A protein surface made mostly of loops and rich in carboxylates is hard to grip, because water already serves its polar groups well and a partner must replace whatever water it displaces. The site considered here, on the inhibitor of g-type lysozyme from Escherichia coli, mixes such loops with arginines and a few aromatic and aliphatic side chains.

Target sequence: AGKNVNVEFRKGHSSAQYSGEIKGYDYDTYTFYAKKGQKVHVSISNEGADTYLFGPGIDDSVDLSRYSPELDSHGQYSLPASGKYELRVLQTRNDARKNKTKKYNVDIQIK

Starting minibinder, 64 residues: MITLEELIRRLERRLPDFSPSRIRRIARAILKKGSGAQAEALYEQFVAYVAKLADSLPYSDRDQ

Structure prediction before any mutation:
């Protein structure tokens, strides 16, 4: 089963790094609170793992992968509302159906 | 020149597991970044990225 992490930033830092592993249909969740207009940038070491953002003002989810057209010219996503967000790390349905395991490192930056 | 409606139709065909609202949002984001050839290139780049991740694409046809 996937894990649930409350994102914490060291004093004076705007990014945090986590490691994890997902298998099958499980997904890891990284929770943070942020304000409207803050910018989120995410990078992940395993491109077979997807990073999707859920939260206030988002219909469905937003793909935060580096190839997502929803990112601005600096690779950042501007948050549409203040509140609680969940960043989910998961794999495609096809990989999940094959019960694949994906190890990853994720860097989460909120400015 | 690719219109919003045409881009939505193309994306829906290539990404059958994506919700209609997500497709529309992606289409609008592409067209916000460029038009004509630029929009075509961004569309191809995104679809190719999804396909590459999924050697294994999350296509419903493949999962059946």
């Amino acid at each position: 089963a996937g894990k649930n992490v409350n994102v914490e930033f060291r004093k004076g830092h705007s990014s945090a790094q986590y490691s994890g592993e997902i298998k099958g249909y499980d997904y890891d969740t990284y929770t943070f609170y942020a304000k409207k207009g803050q910018k989120v940038h995410v990078s992940i070491s395993n491109e077979g793992a997807d990073t999707y953002l859920f939260g206030p003002g988002i219909d469905d989810s937003v793909d935060l992968s580096r190839y997502s057209p929803e990112l601005d010219s600096h690779g950042q996503y501007s948050l549409p509302a203040s509140g609680k967000y969940e960043l989910r790390v998961l794999q495609t349905r096809n990989d999940a159906r094959k019960n694949k395991t994906k190890k990853y490192n994720v860097d989460i930056q909120i400015k | 020149m690719i219109t919003l409606e045409e881009l939505i139709r193309r994306l829906e065909r290539r990404l059958p597991d994506f919700s209609p609202s997500r497709i529309r949002r992606i289409a609008r984001a592409i067209l916000k970044k460029g038009s004509g050839a630029q929009a075509e290139a961004l569309y191809e780049q995104f679809v190719a990225y999804v396909a590459k991740l999924a050697d294994s694409l999350p296509y419903s046809d493949r999962d059946q």

All structures here are modelled, and every effect on binding is a prediction drawn from them, not a measurement. Each candidate adds mutations to the template, meaning the best design so far. The first template is the starting design, which has no reliable placement on the target.

Candidate 1 carries S21R+S56F, replacing serines in the binder's second helix and its C-terminal tail, neither with a defined partner. It ranks about level with the template and is set aside. Its placement is also uncertain, leaving no contacts to interpret.

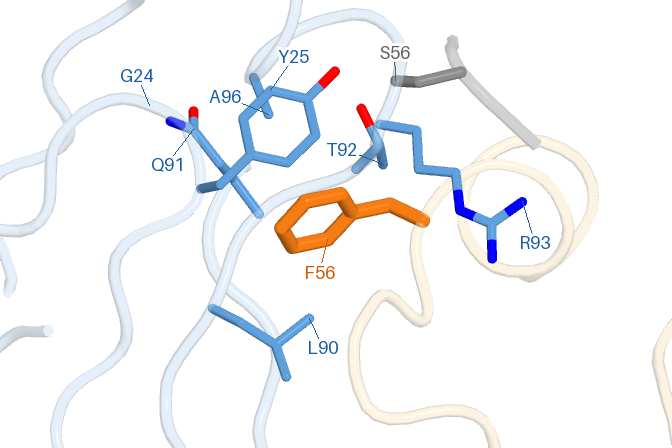
S56F near target Tyr25, Leu90 and Arg93, with the old binder laid onto the new pose, the old side chain gray, the new one orange and target residues blue. Dashes in these pictures mark polar contacts in a single prediction; a bond that most other predictions lack is treated as absent in the text.

In candidate 2, D17E+F18W+R25Q alters helix 2 and the loop before it, again at positions without established contacts. Predicted affinity is lower. With neither design docked convincingly, the cause cannot be traced.

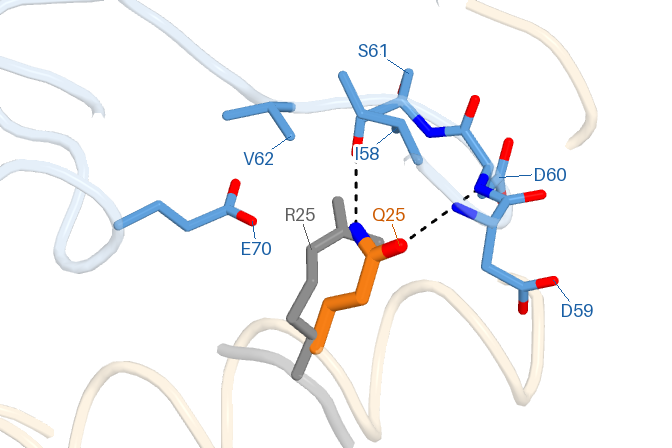
R25Q with target Asp59, Asp60, Ser61 and Glu70.

Candidate 3, A54L+S56F+L57F, puts larger hydrophobic groups at tail positions that have no assigned partners. The ranking is essentially unchanged, and the template stays. This added bulk does not settle the binder on the target.

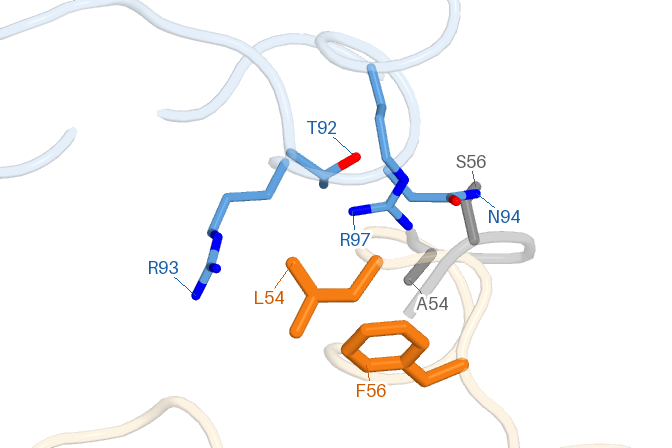
S56F and A54L near target Thr92, Arg93 and Arg97, with the old binder overlaid on the new pose.

Candidate 4 introduces D17L+L57P, one in the loop before helix 2 and one in the tail, both lacking known contacts. It ranks better and becomes the template. A pose now emerges in which binder Pro57 rests against target Tyr52 and hydrogen bonds through its backbone to target Arg93, while binder Leu17 has no lasting partner. Proline restricts the backbone and sits well against aromatic rings, so it may organize the tail, although neither mutation is tested alone.

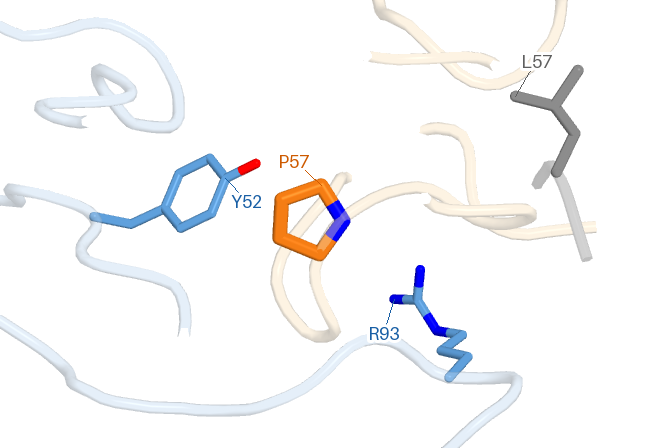
L57P beside target Tyr52 and Arg93, with the old binder overlaid on the new pose.

Candidate 5 is F46V+S60I+D63P. Binder Phe46, in helix 3, lies against target Pro69. In the tail, Ser60 grazes target Asp60 and Arg93, and the binder's Asp63 forms a salt bridge with that arginine. Predicted affinity is far lower, and no dependable pose remains. Shrinking the aromatic group while removing a charge pair plausibly loosens both helix and tail.

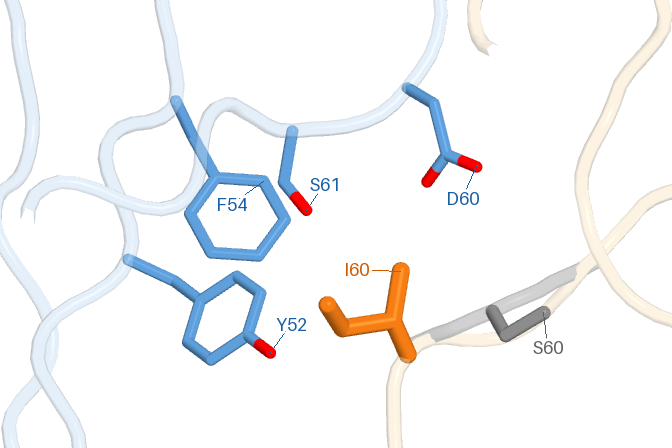
S60I with target Tyr52, Phe54, Asp60 and Ser61.

Candidate 6 combines F46Y+L53R+S56N. Binder Phe46 touches target Pro69, Leu53 on the same helix touches target Thr92, and binder Ser56 hydrogen bonds to target Arg93. The modelled interface improves, and all three mutations are carried forward. In a shifted pose, Tyr46 hydrogen bonds to target Asp63 and lies along target Tyr67, Ser68 and Pro69. Arg53 makes a salt bridge with target Asp50 and a hydrogen bond to the backbone of target Glu47, whereas Asn56 has no stable contact. Supplying donors to an acidic surface probably outweighs the bonds given up by the serine.

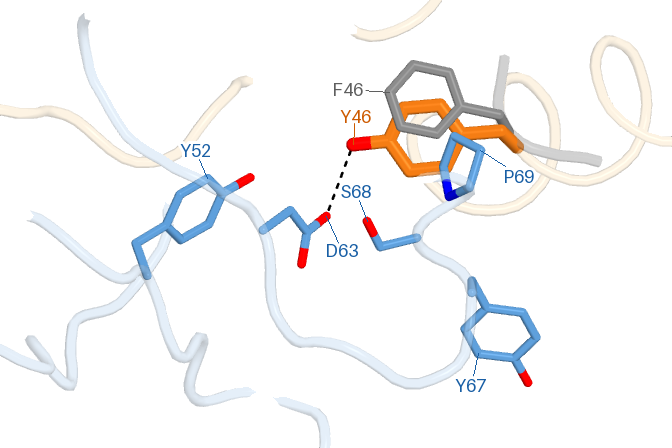
F46Y with target Asp63, Tyr67, Ser68 and Pro69.

Candidate 7, L17D+R53E+N56G, reverses the charge facing target Asp50 and replaces two binder residues without steady partners. It ranks worse. The pose moves, and Glu53 hydrogen bonds to target Thr92 and Asn94 but sits near the negative charge of target Asp95. Although binder Lys52 takes over the bridge to Asp50, repulsion and a more flexible tail may cost more than that recovers.

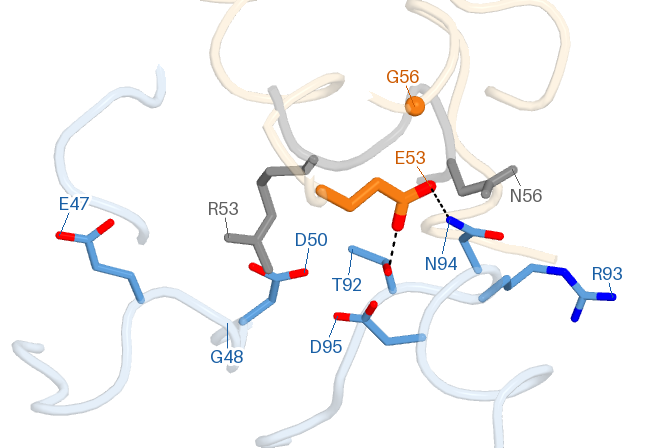
R53E and N56G with target Asp50, Thr92, Asn94 and Asp95.

Candidate 8 brings S21R+Y46F+S60P. Binder Ser21 hydrogen bonds to target Asp59, Tyr46 to target Asp63, and Ser60 only brushes target Phe54 and Asp60. The combination is computed to be unfavorable. Arg21 gains a salt bridge with target Asp59 and Pro60 meets target Tyr27, Phe54 and Leu90, but Phe46 retains only target Pro69. Losing the hydroxyl may contribute, as may the loss of packing between binder Ala29 and target Pro69 and between binder Tyr59 and target Arg93.

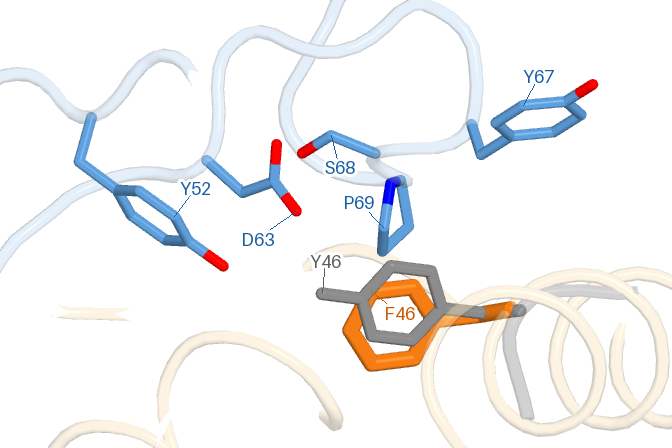
Y46F with target Asp63, Tyr67 and Pro69.

Both mutations of candidate 9, R22Y+I30V, fall in helix 2, where Arg22 pairs with target Asp60 and hydrogen bonds to target Ser61, and Ile30 leans on target Pro69. This design ranks far worse and cannot be placed with confidence. Tyrosine lacks the positive charge and valine has a shorter reach, so either or both could release the helix.

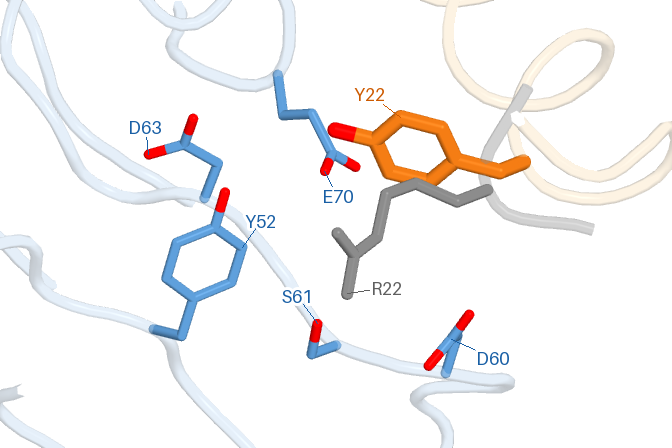
R22Y with target Asp60, Ser61 and Glu70.

Candidate 10, Y46F+R53Y+N56F, changes the binder's partners for target Asp63 and Asp50, along with the unengaged Asn56. Predicted affinity is much lower, and the pose becomes uncertain. Aromatic bulk seems a poor substitute for polar groups matched to these carboxylates.

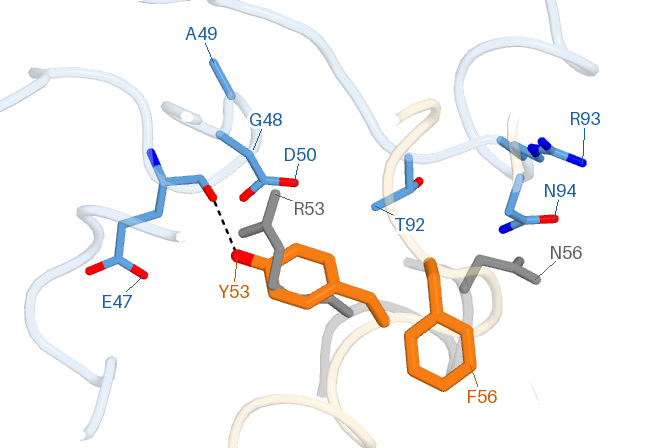
R53Y and N56F with target Glu47, Asp50 and Thr92.

Candidate 11 carries K52A+Y59P. Binder Lys52, in helix 3, has no persistent contact, while Tyr59 in the tail lies against target Tyr25, Tyr27, Leu90 and Arg93. Predicted affinity is higher, making this the template. Pro59 nestles against target Tyr52, Phe54 and Leu90, with a backbone hydrogen bond to target Ser61. Its compact ring may suit this hydrophobic strand surface, though other contacts also change. Binder Tyr49 replaces Tyr46 as the partner of target Asp63, and binder Asn56 reaches target Thr92.

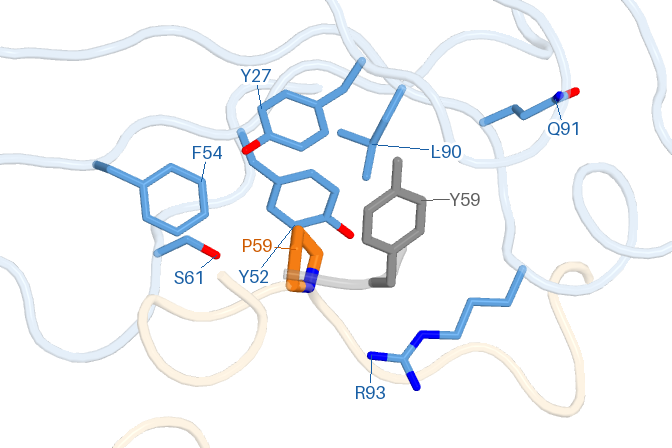
Y59P with target Tyr52, Phe54, Ser61 and Leu90.

In candidate 12, S21R+P59Y replaces a serine that now just skims target Asp59 and Asp60, and the proline on the hydrophobic patch. Predicted affinity is about the same, so the template stands. Arg21 forms a salt bridge with target Asp59, while Tyr59 lies along target Leu90 through Arg93 and hydrogen bonds to the backbone of target Tyr25. The new charge pair may offset the proline's lost contacts.

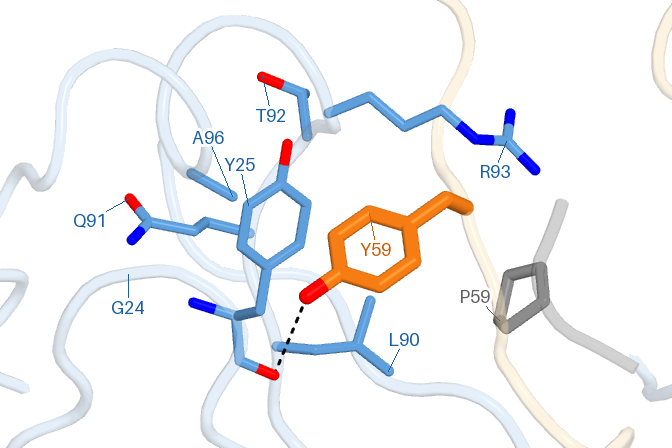
P59Y with target Tyr25, Leu90 and Arg93.

Candidate 13, S21K+P59Y, replaces the same lightly engaged serine and the same packed proline. It ranks worse than the template. The pose shifts, Lys21 touches target Asp59 without a salt bridge, and Tyr59 contacts only target Arg93. Because candidates 12 and 13 differ only at binder position 21, the predictions prefer arginine to lysine in this background, perhaps because its forked guanidinium group engages a carboxylate more readily.

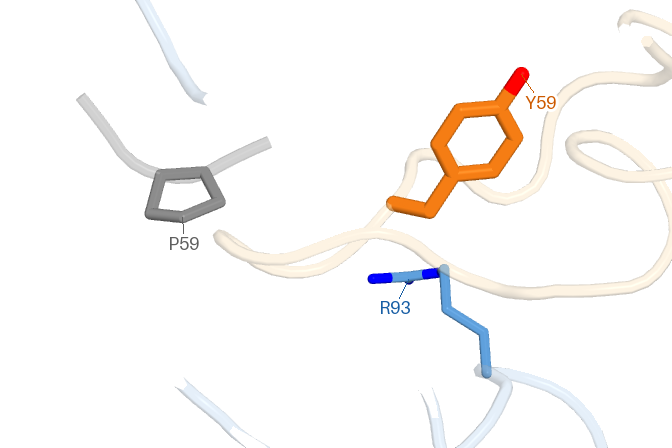
P59Y beside target Arg93, with the old binder overlaid on the new pose.

Candidate 14 is Y46V+R53N+P59Q, at binder residues that respectively touch target Pro69, pair with target Asp50 and cover the hydrophobic patch. The set is computed to be strongly unfavorable, and no trustworthy pose survives. Giving up a ring, a charge and a rigid backbone together probably removes too much support, but their shares cannot be separated.

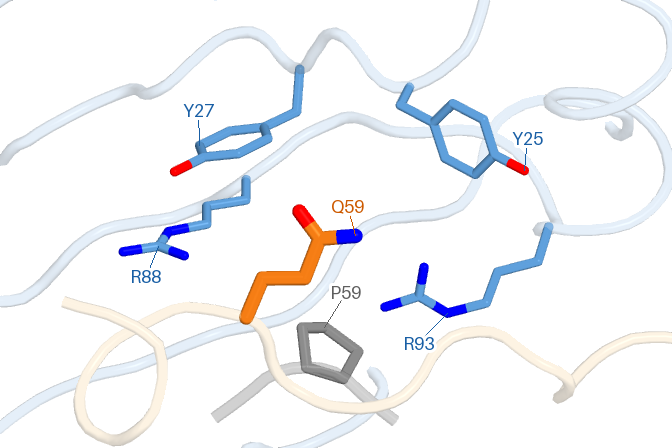
P59Q near target Tyr25, Tyr27, Arg88 and Arg93, with the old binder overlaid on the new pose.

Candidate 15, R53Y+N56F+P59Y, places aromatic rings where the binder meets target Asp50, Thr92 and the hydrophobic patch. The modelled interface deteriorates sharply. Yet Tyr53 hydrogen bonds to target Asp50, Phe56 touches target Asn94, and Tyr59 bonds to the target backbone from Gly24 to Asp26. These contacts do not readily explain so large a drop, though trading a salt bridge for a neutral donor and leaving the patch may both matter.

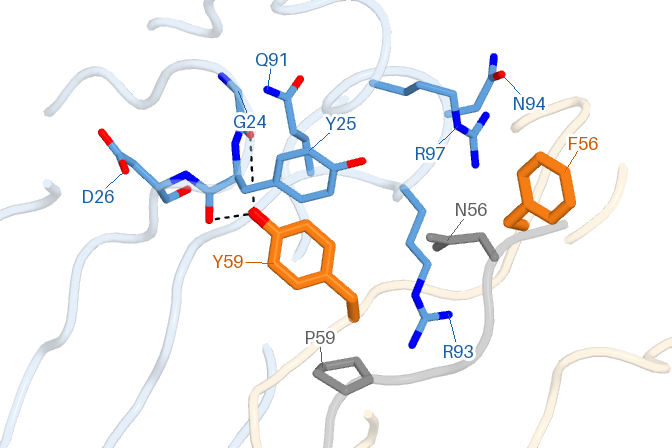
P59Y and N56F with target Tyr25, Arg93 and Asn94.

Candidate 16 introduces I26V+P57L+P59Y. Binder Ile26, in helix 2, scarcely reaches target Pro69, Pro57 now rests on target Arg93, and Pro59 occupies the patch. Predicted affinity is lower. Val26 remains marginal, Leu57 makes a backbone hydrogen bond with target Arg93, and Tyr59 turns to target Tyr25 and Tyr27. Without these prolines, the tail likely pays more to adopt a bound shape.

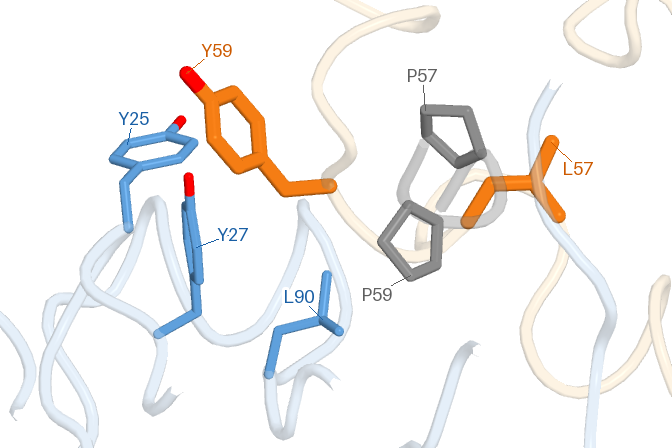
P59Y and P57L near target Tyr25, Tyr27 and Leu90, with the old binder overlaid on the new pose.

Candidate 17 carries K33L+Q64D. Binder Lys33, in helix 2, lies on target Pro69 and hydrogen bonds to the target backbone at Pro69 and Leu71, while the terminal Gln64 grazes target Tyr27 and Arg88. The ranking hardly moves, and the template is kept. Leu33 preserves the packing without the hydrogen bonds, and Asp64 forms a salt bridge with target Arg88, so gains and losses may cancel.

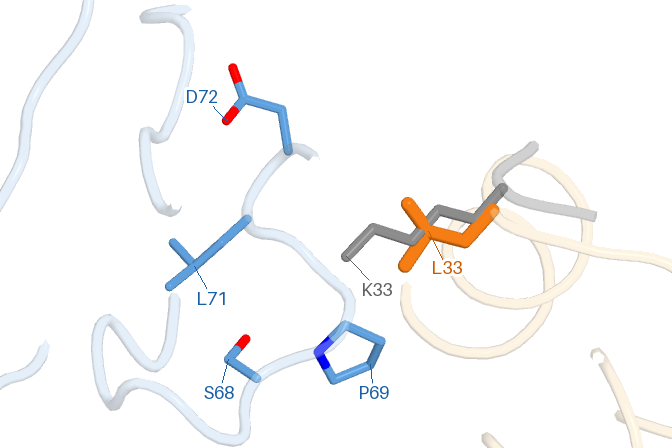
K33L with target Ser68, Pro69 and Leu71.

Candidate 18, G34A+A51L+A54G, changes the loop after helix 2, helix 3 itself and the start of the tail, all at residues without sustained target contact. It ranks better and becomes the template. The new residues also stay clear of the target, and binder Lys33 loses its hydrogen bond to target Pro69. Contacts therefore do not explain the gain, which might arise within the binder's own fold.

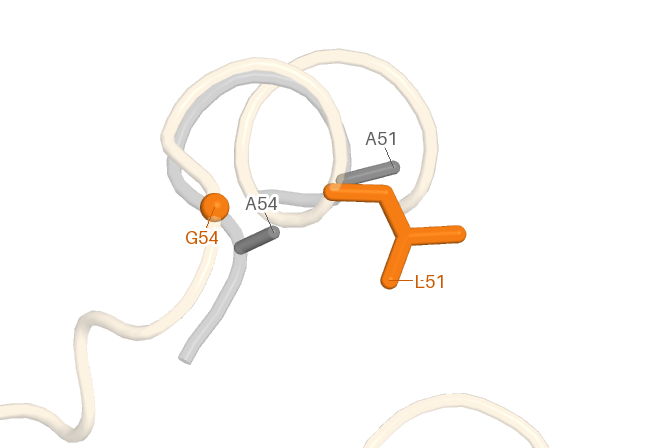
A54G and A51L, with no target residue close enough to be drawn.

Candidate 18 is the best design overall, having accumulated D17L+G34A+F46Y+A51L+K52A+L53R+A54G+S56N+L57P+Y59P. It ranks far better than the start, although its interface is predicted with only moderate confidence.

Final sequence: MITLEELIRRLERRLPLFSPSRIRRIARAILKKASGAQAEALYEQYVAYVLARGDNPPPSDRDQ

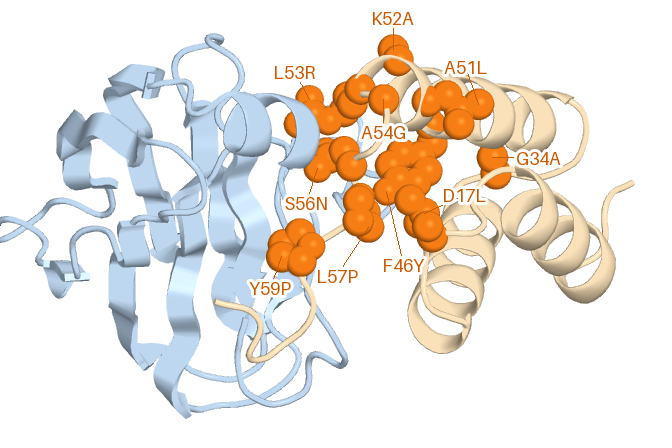
The final complex, with the target pale blue, the binder pale orange and side chains that differ from the start as orange spheres.

The predictions favor a binder that meets this target's acidic groups with positive charges and hydrogen bond donors. Binder Arg22, Arg25 and Arg53 pair with target Asp60, Glu70 and Asp50 respectively, supported by binder Ser19 and Ser21 at target Asp60 and Asp59. Around target Pro69, the models favor packing from binder Ala29, Ile30, Lys33 and a tyrosine at 46, with binder Tyr49 bonding to target Asp63 and Ser65. In the tail they favor prolines at 57 to 59, lying across target Arg93, Tyr52, Phe54 and Leu90, flanked by binder Asp55 and Asp63 opposite target Arg97 and Arg93.

Since the mutations come in groups, the cautions are inferences. The predictions argue against losing arginine at binder position 22 or 53, shrinking position 46 to valine, and exchanging the tail prolines for bulkier residues. Matched charges and a compact, restrained tail generally fare better in these models than added aromatic bulk.